Nanobody mutations against a Sphingomonas RelE/ParE toxin

The target is a type II toxin-antitoxin system RelE/ParE family toxin from Sphingomonas.

Target sequence: MTKILIFVTSLRTTAAARADIRNIRSYSKTAFGPQLARDYLDGLAAAFDRIAAKPQVGHPEAALGDLIRSVKYRSHRIYYRVEGDGILVVRVLRHARDRPSTVGSSQ

Starting nanobody, numbered sequentially along the chain: EVQLVESGGGLVQPGGSLTLSCAASGFDVGTNPMAWYRQAPGKKRELVAFIDRLGNIRYMDSVKGRFTISRDNAKNSVYLQMNSLRAEDTAVYYCAALLGSRGDLSWGQGTLVTVSS

Structure prediction before any mutation:
Amino acid sequence: MTKILIFVTSLRTTAAARADIRNIRSYSKTAFGPQLARDYLDGLAAAFDRIAAKPQVGHPEAALGDLIRSVKYRSHRIYYRVEGDGILVVRVLRHARDRPSTVGSSQ
Amino acid sequence: EVQLVESGGGLVQPGGSLTLSCAASGFDVGTNPMAWYRQAPGKKRELVAFIDRLGNIRYMDSVKGRFTISRDNAKNSVYLQMNSLRAEDTAVYYCAALLGSRGDLSWGQGTLVTVSS
Repeated sequence: MTKILIFVTSLRTTAAARADIRNIRSYSKTAFGPQLARDYLDGLAAAFDRIAAKPQVGHPEAALGDLIRSVKYRSHRIYYRVEGDGILVVRVLRHARDRPSTVGSSQ
Repeated sequence: EVQLVESGGGLVQPGGSLTLSCAASGFDVGTNPMAWYRQAPGKKRELVAFIDRLGNIRYMDSVKGRFTISRDNAKNSVYLQMNSLRAEDTAVYYCAALLGSRGDLSWGQGTLVTVSS
């Protein structure tokens, strides 16, 4: 019997990213009700699927790190690092509020 | 046990068509992200077509309008209809699934597609 070769592309989340996701769920549930919150989070999970399937889909974020990329999902942006055969989601941030307005600005 | 079995590869002339099939077992194709990847000699593996967990479909730019990914949940199978084939489509094609919360990628031994005069 021919074995199926499994190549693992793991997608993991940092503690900060998990907290971001919990905050999104909480806020969405309060603001829009449990059904719209579930729909939003299902779409976020589908965005993670896309990143895992093609890690290069995101835009490079050189100002944040060599291996950092990001993908927009609705009002949020998913920041992730490409690590060997894996993906580490580092943050999921509100697009307009939490992103620097210019690259290279003094901190 | 998760298994993915590709078939339908072969030799075809430019402009021709092929349908690749992928029979899956150990999971449901209708509720898990499914993909076709290809790898030409000396090149990196690349994503050709993708269905996410919500059923949204994506294609690589060079195959849009020529290739169609589909699935048949009753047969637990995924297909790639390839039309208007070009020499640059020559590759080993792999059916793949992203399974579990970590997005583990499972794929088989692949099926060879050769586009040549």

All structures here are computed, and each mutation's effect is inferred from those predictions rather than measured.

1. What does L105V, in the nanobody's CDR3, do to the starting design? It is predicted to improve binding and becomes the baseline for the next round. L105 makes a backbone hydrogen bond with target F7, whereas V105 rests against target V8, and the nanobody shifts on the toxin. Valine favors an extended backbone, which may suit a segment running alongside the target chain, though the shift makes the cause hard to isolate.

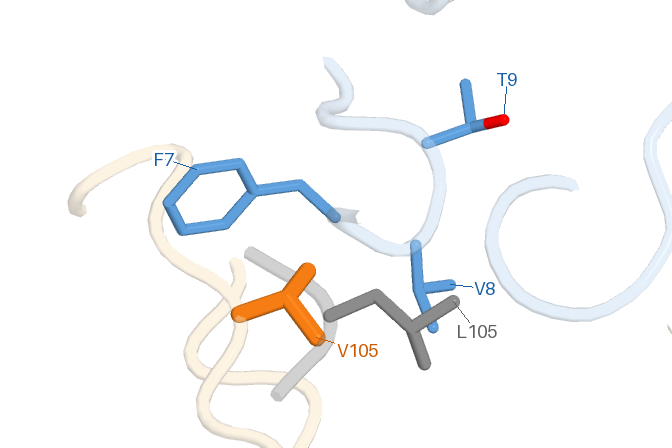
L105V beside target F7, V8 and T9, with the old side chain in gray, the new one in orange and target residues in blue. Throughout, dashed lines are the polar contacts of just the one model drawn; the description keeps to bonds found in a majority of the models.

2. How does P33W in CDR1 fare? Computed binding drops sharply, so the baseline keeps proline. P33 sits against D49 on the target's helix, but with tryptophan there the nanobody cannot be placed reliably. The large indole ring probably has no room so close to the helix.

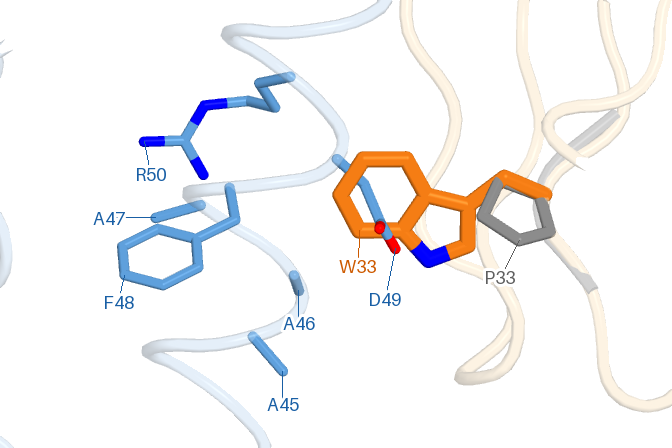
P33W laid onto the baseline's pose, with target residues A45 through R50.

3. What happens with R53T in CDR2? It is expected to reduce affinity greatly and is dropped. R53 lies against target A45, A46 and D49, and engages D49 through both a salt bridge and a backbone hydrogen bond. The threonine variant has no dependable bound arrangement, plausibly because a short, neutral side chain supplies neither the reach nor the charge.

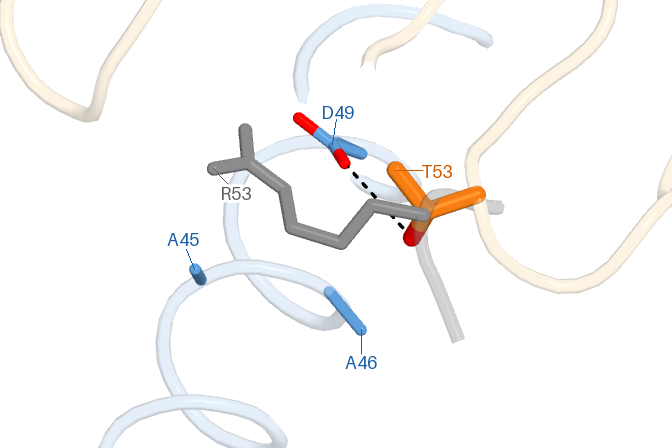
R53T with target A45, A46 and D49.

4. And D52S, one position earlier in CDR2? This variant is a far poorer predicted binder, and aspartate stays. D52 touches target A46, while with serine the whole complex becomes uncertain. That modest contact does not explain so large an effect, although aspartate may help hold the CDR2 turn in shape.

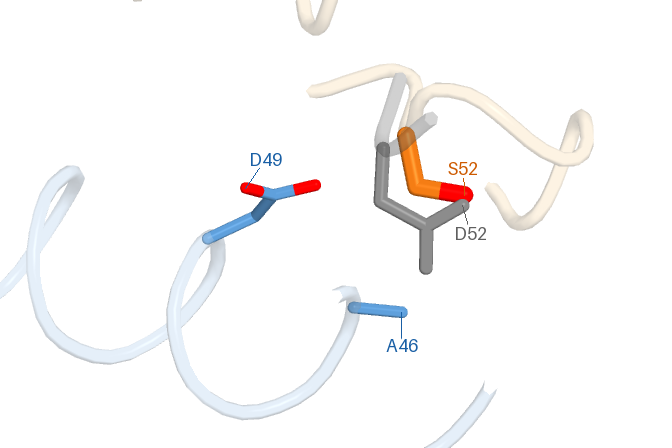
D52S superimposed on the baseline's pose, near target A46 and D49.

5. What does P33G do in CDR1? Computed binding goes up, and G33 joins V105 in the baseline. Glycine only grazes target D49, where proline presses against it. Elsewhere, binder V105 gains a backbone hydrogen bond with target T9, while binder R53 and R58 lose their packing against target D49 and R50, respectively. Removing the proline ring may relieve crowding or free the loop to settle differently.

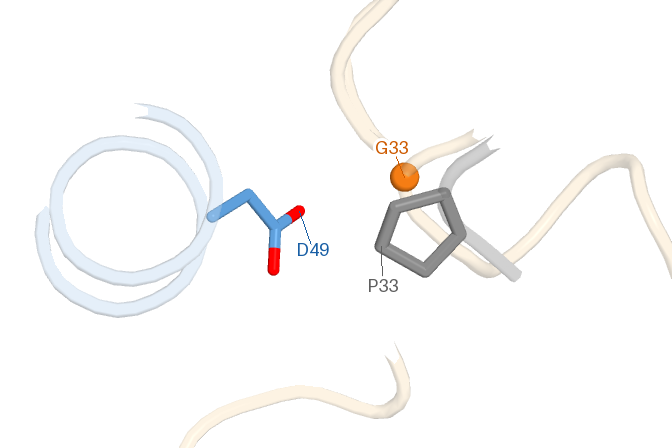
P33G next to target D49.

6. How does the design respond to F50Y in CDR2? The mutation is predicted to impair binding severely and is not kept. The F50 ring covers target D49, R50 and A53, and the tyrosine variant yields no trustworthy placement. Since tyrosine adds only a hydroxyl, the likely problem is a snug site with no space or hydrogen-bond partner for it.

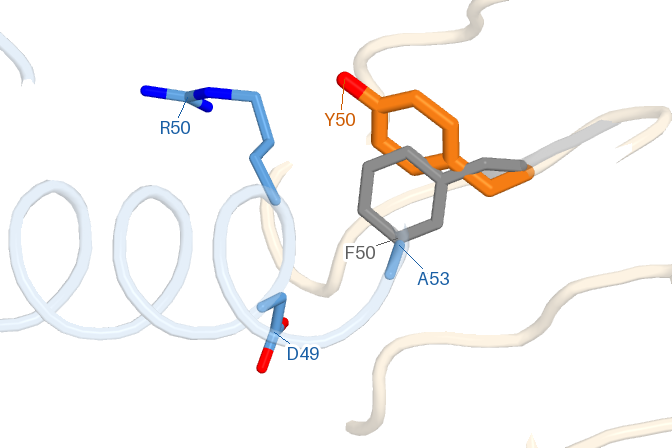
F50Y laid onto the baseline's pose, with target D49, R50 and A53.

7. What follows from R58E, a charge reversal in CDR2? It is expected to enhance affinity and is carried forward. R58 puts a positive charge close to target R50, whereas E58 lies against that arginine and forms a salt bridge with it. Turning repulsion into attraction is the most natural reading of this round.

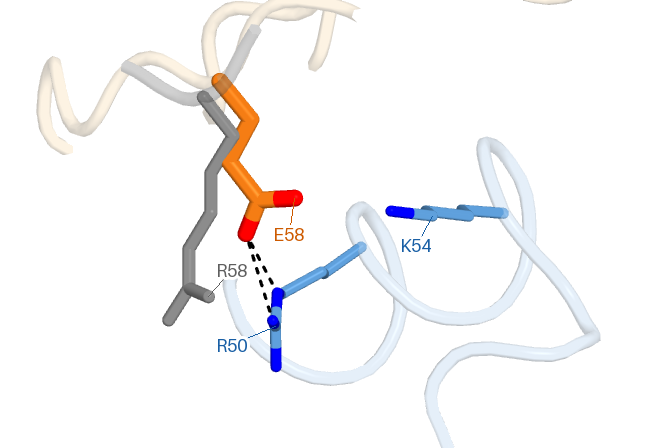
R58E with target R50 and K54.

8. What about G100V in CDR3? It is predicted to strengthen binding and enters the baseline. Glycine has no consistent contact with the toxin, but valine reaches target L11 and F48, probably covering a hydrophobic patch between strand and helix. The nanobody's framework contacts change too: R45 and W107 gain hydrogen bonds to the backbone of target I6 and V8, respectively, and Y94 replaces Y37 against target F7.

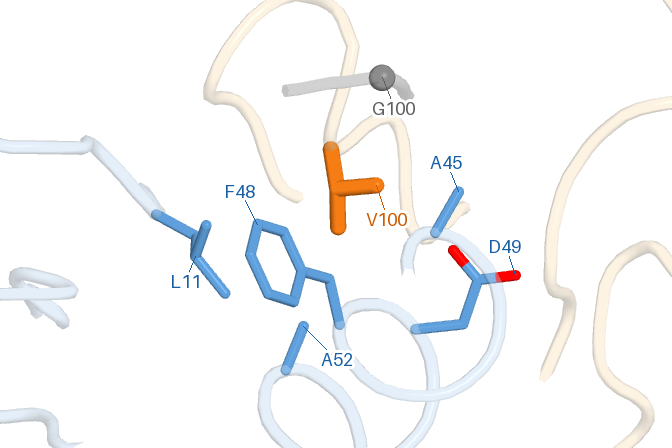
G100V among target L11, A45, F48, D49 and A52.

9. How does G33N in CDR1 compare with the baseline? It is a much poorer predicted binder, so glycine remains. G33 just brushes target D49, and with asparagine the binding arrangement is no longer well defined. Together with the proline and tryptophan results, this suggests that the position has very little room for a side chain.

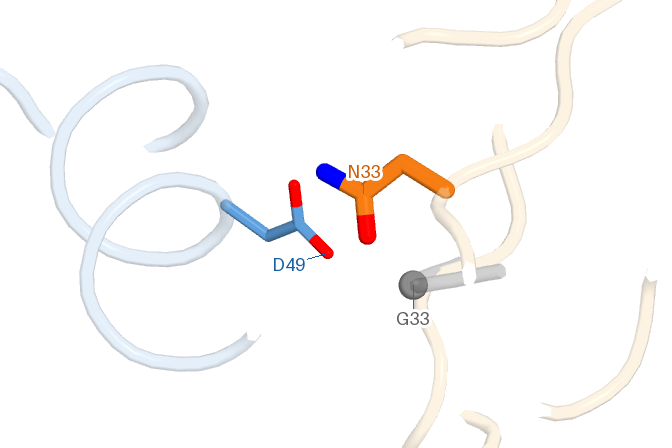
G33N beside target D49.

10. What is the effect of D52E in CDR2? Computed binding goes down, though less than with serine in round 4, and D52 is retained. Glutamate still touches target A46, but binder E58 loses its packing against target R50. The two replacements suggest that a carboxylate matters here and that aspartate's shorter length fits better.

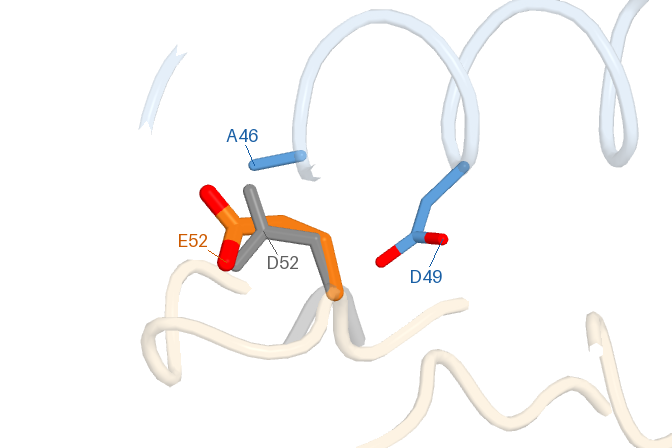
D52E with target A46 and D49.

11. What does D104R do in CDR3? Predicted binding is essentially unchanged, and the baseline stands. Aspartate and arginine both make only glancing contact with target T9, S10 and L11. Indifference to a charge reversal suggests that this side chain contributes little to the interface.

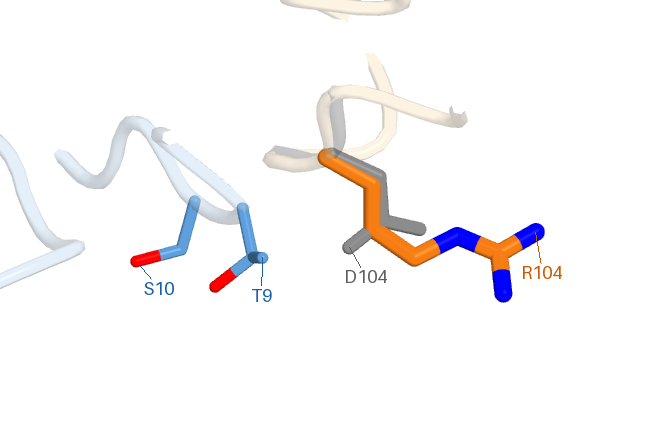
D104R near target T9 and S10.

12. And G103R, next door in CDR3? It is predicted to weaken binding and is set aside. G103 forms a backbone hydrogen bond with target L11. Arginine loses that bond and brings its positive charge close to target R18, and either change could account for the decline.

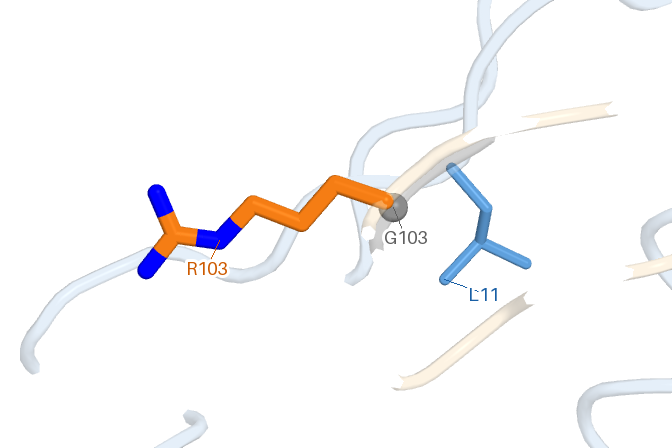
G103R beside target L11.

13. How does R53N in CDR2 turn out? Computed binding falls steeply, and the baseline keeps arginine. There, R53 contacts target A45, A46 and D49, with its salt bridge and backbone hydrogen bond to D49 intact, while the asparagine variant cannot be positioned with any certainty. As with threonine, a shorter polar group appears to be no substitute for a long, positive one.

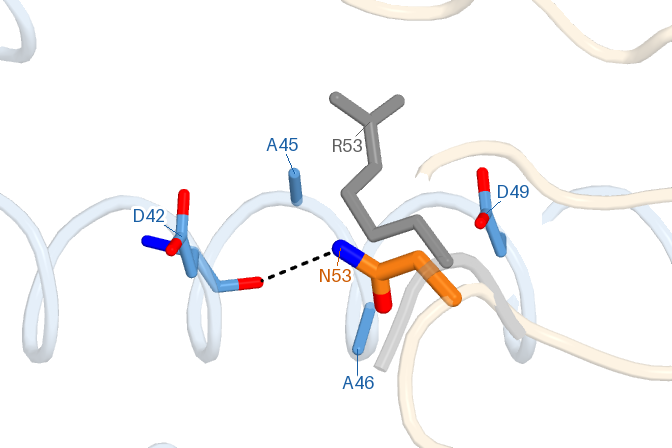
R53N with target D42, A45, A46 and D49.

14. What comes of L98D in CDR3? It is expected to reduce affinity drastically, so leucine stays. L98 nestles against target A52 and A53, and no reliable complex emerges with aspartate. Burying a charge against two alanine methyl groups would probably cost it its surrounding water and offer nothing in return.

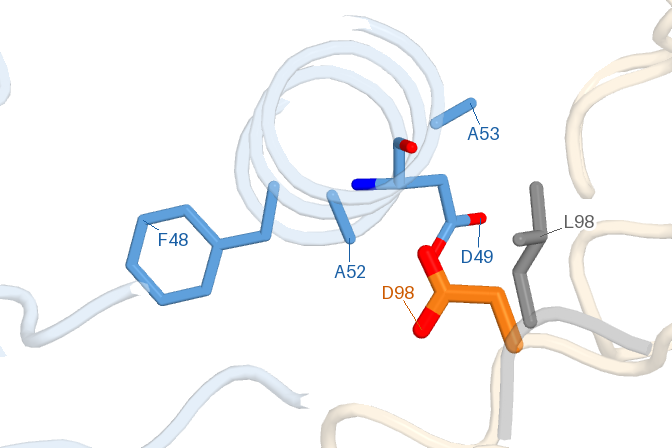
L98D with target F48, D49, A52 and A53.

15. What does D104Y, an aromatic replacement in CDR3, bring? Computed binding holds about level, and the mutation is not adopted. Like aspartate, tyrosine only skims target T9, S10 and L11, so the ring apparently finds no surface to settle against.

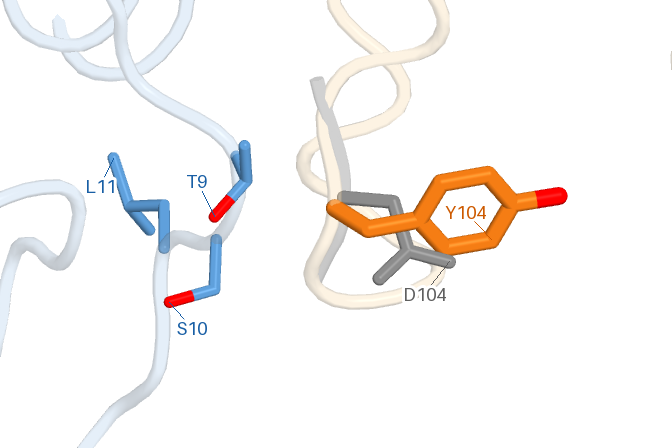
D104Y alongside target T9, S10 and L11.

16. How does D104S, a small polar replacement at the same site, perform? Expected affinity stays about the same, and D104 remains. Serine has the same faint contact with target T9, S10 and L11 as aspartate. Across the side chains tried here, neither size nor charge seems to matter much.

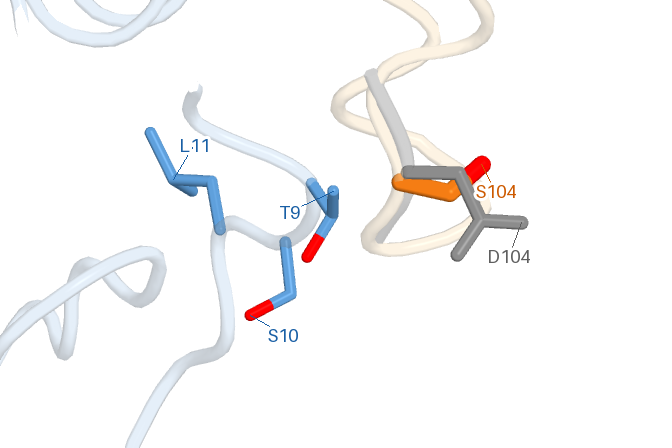
D104S alongside target T9, S10 and L11.

Which design ranks highest in the series? It is L105V+P33G+R58E+G100V, a far better predicted binder than the starting nanobody, with a confidently modelled interface.

Its sequence: EVQLVESGGGLVQPGGSLTLSCAASGFDVGTNGMAWYRQAPGKKRELVAFIDRLGNIEYMDSVKGRFTISRDNAKNSVYLQMNSLRAEDTAVYYCAALLVSRGDVSWGQGTLVTVSS

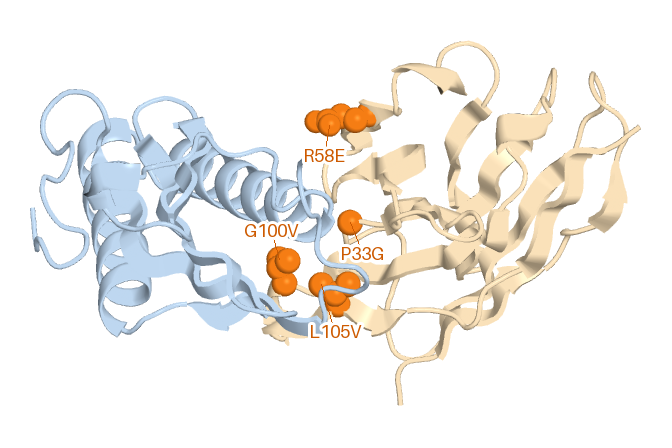
The whole final complex, with the target in pale blue, the nanobody in pale orange and the side chains that differ from the start as orange spheres.

What does this target want from a binder? Along the toxin's helix, the predictions favor complementary charges and a close fit: arginine at binder position 53 for target D49, glutamate at 58 for target R50, phenylalanine at 50, aspartate at 52 and glycine at 33. They also favor hydrophobic side chains in CDR3, with leucine at 98 against target A52 and A53, and valine at 100 against target L11 and F48. Along the toxin's N-terminal stretch, they favor binder G103 and V105, whose backbones pair with target L11 and T9. Framework residues R45, Y94 and W107 surround target F7 in the model, though no round tests them.

Binder position 104 tolerates every replacement tried. Elsewhere on the nanobody, the predictions argue against added bulk at 33, a ring hydroxyl at 50, removing or lengthening the acidic side chain at 52, short neutral residues at 53, a negative charge at 98, and arginine at 58 or 103, where it comes close to one of the toxin's own arginines.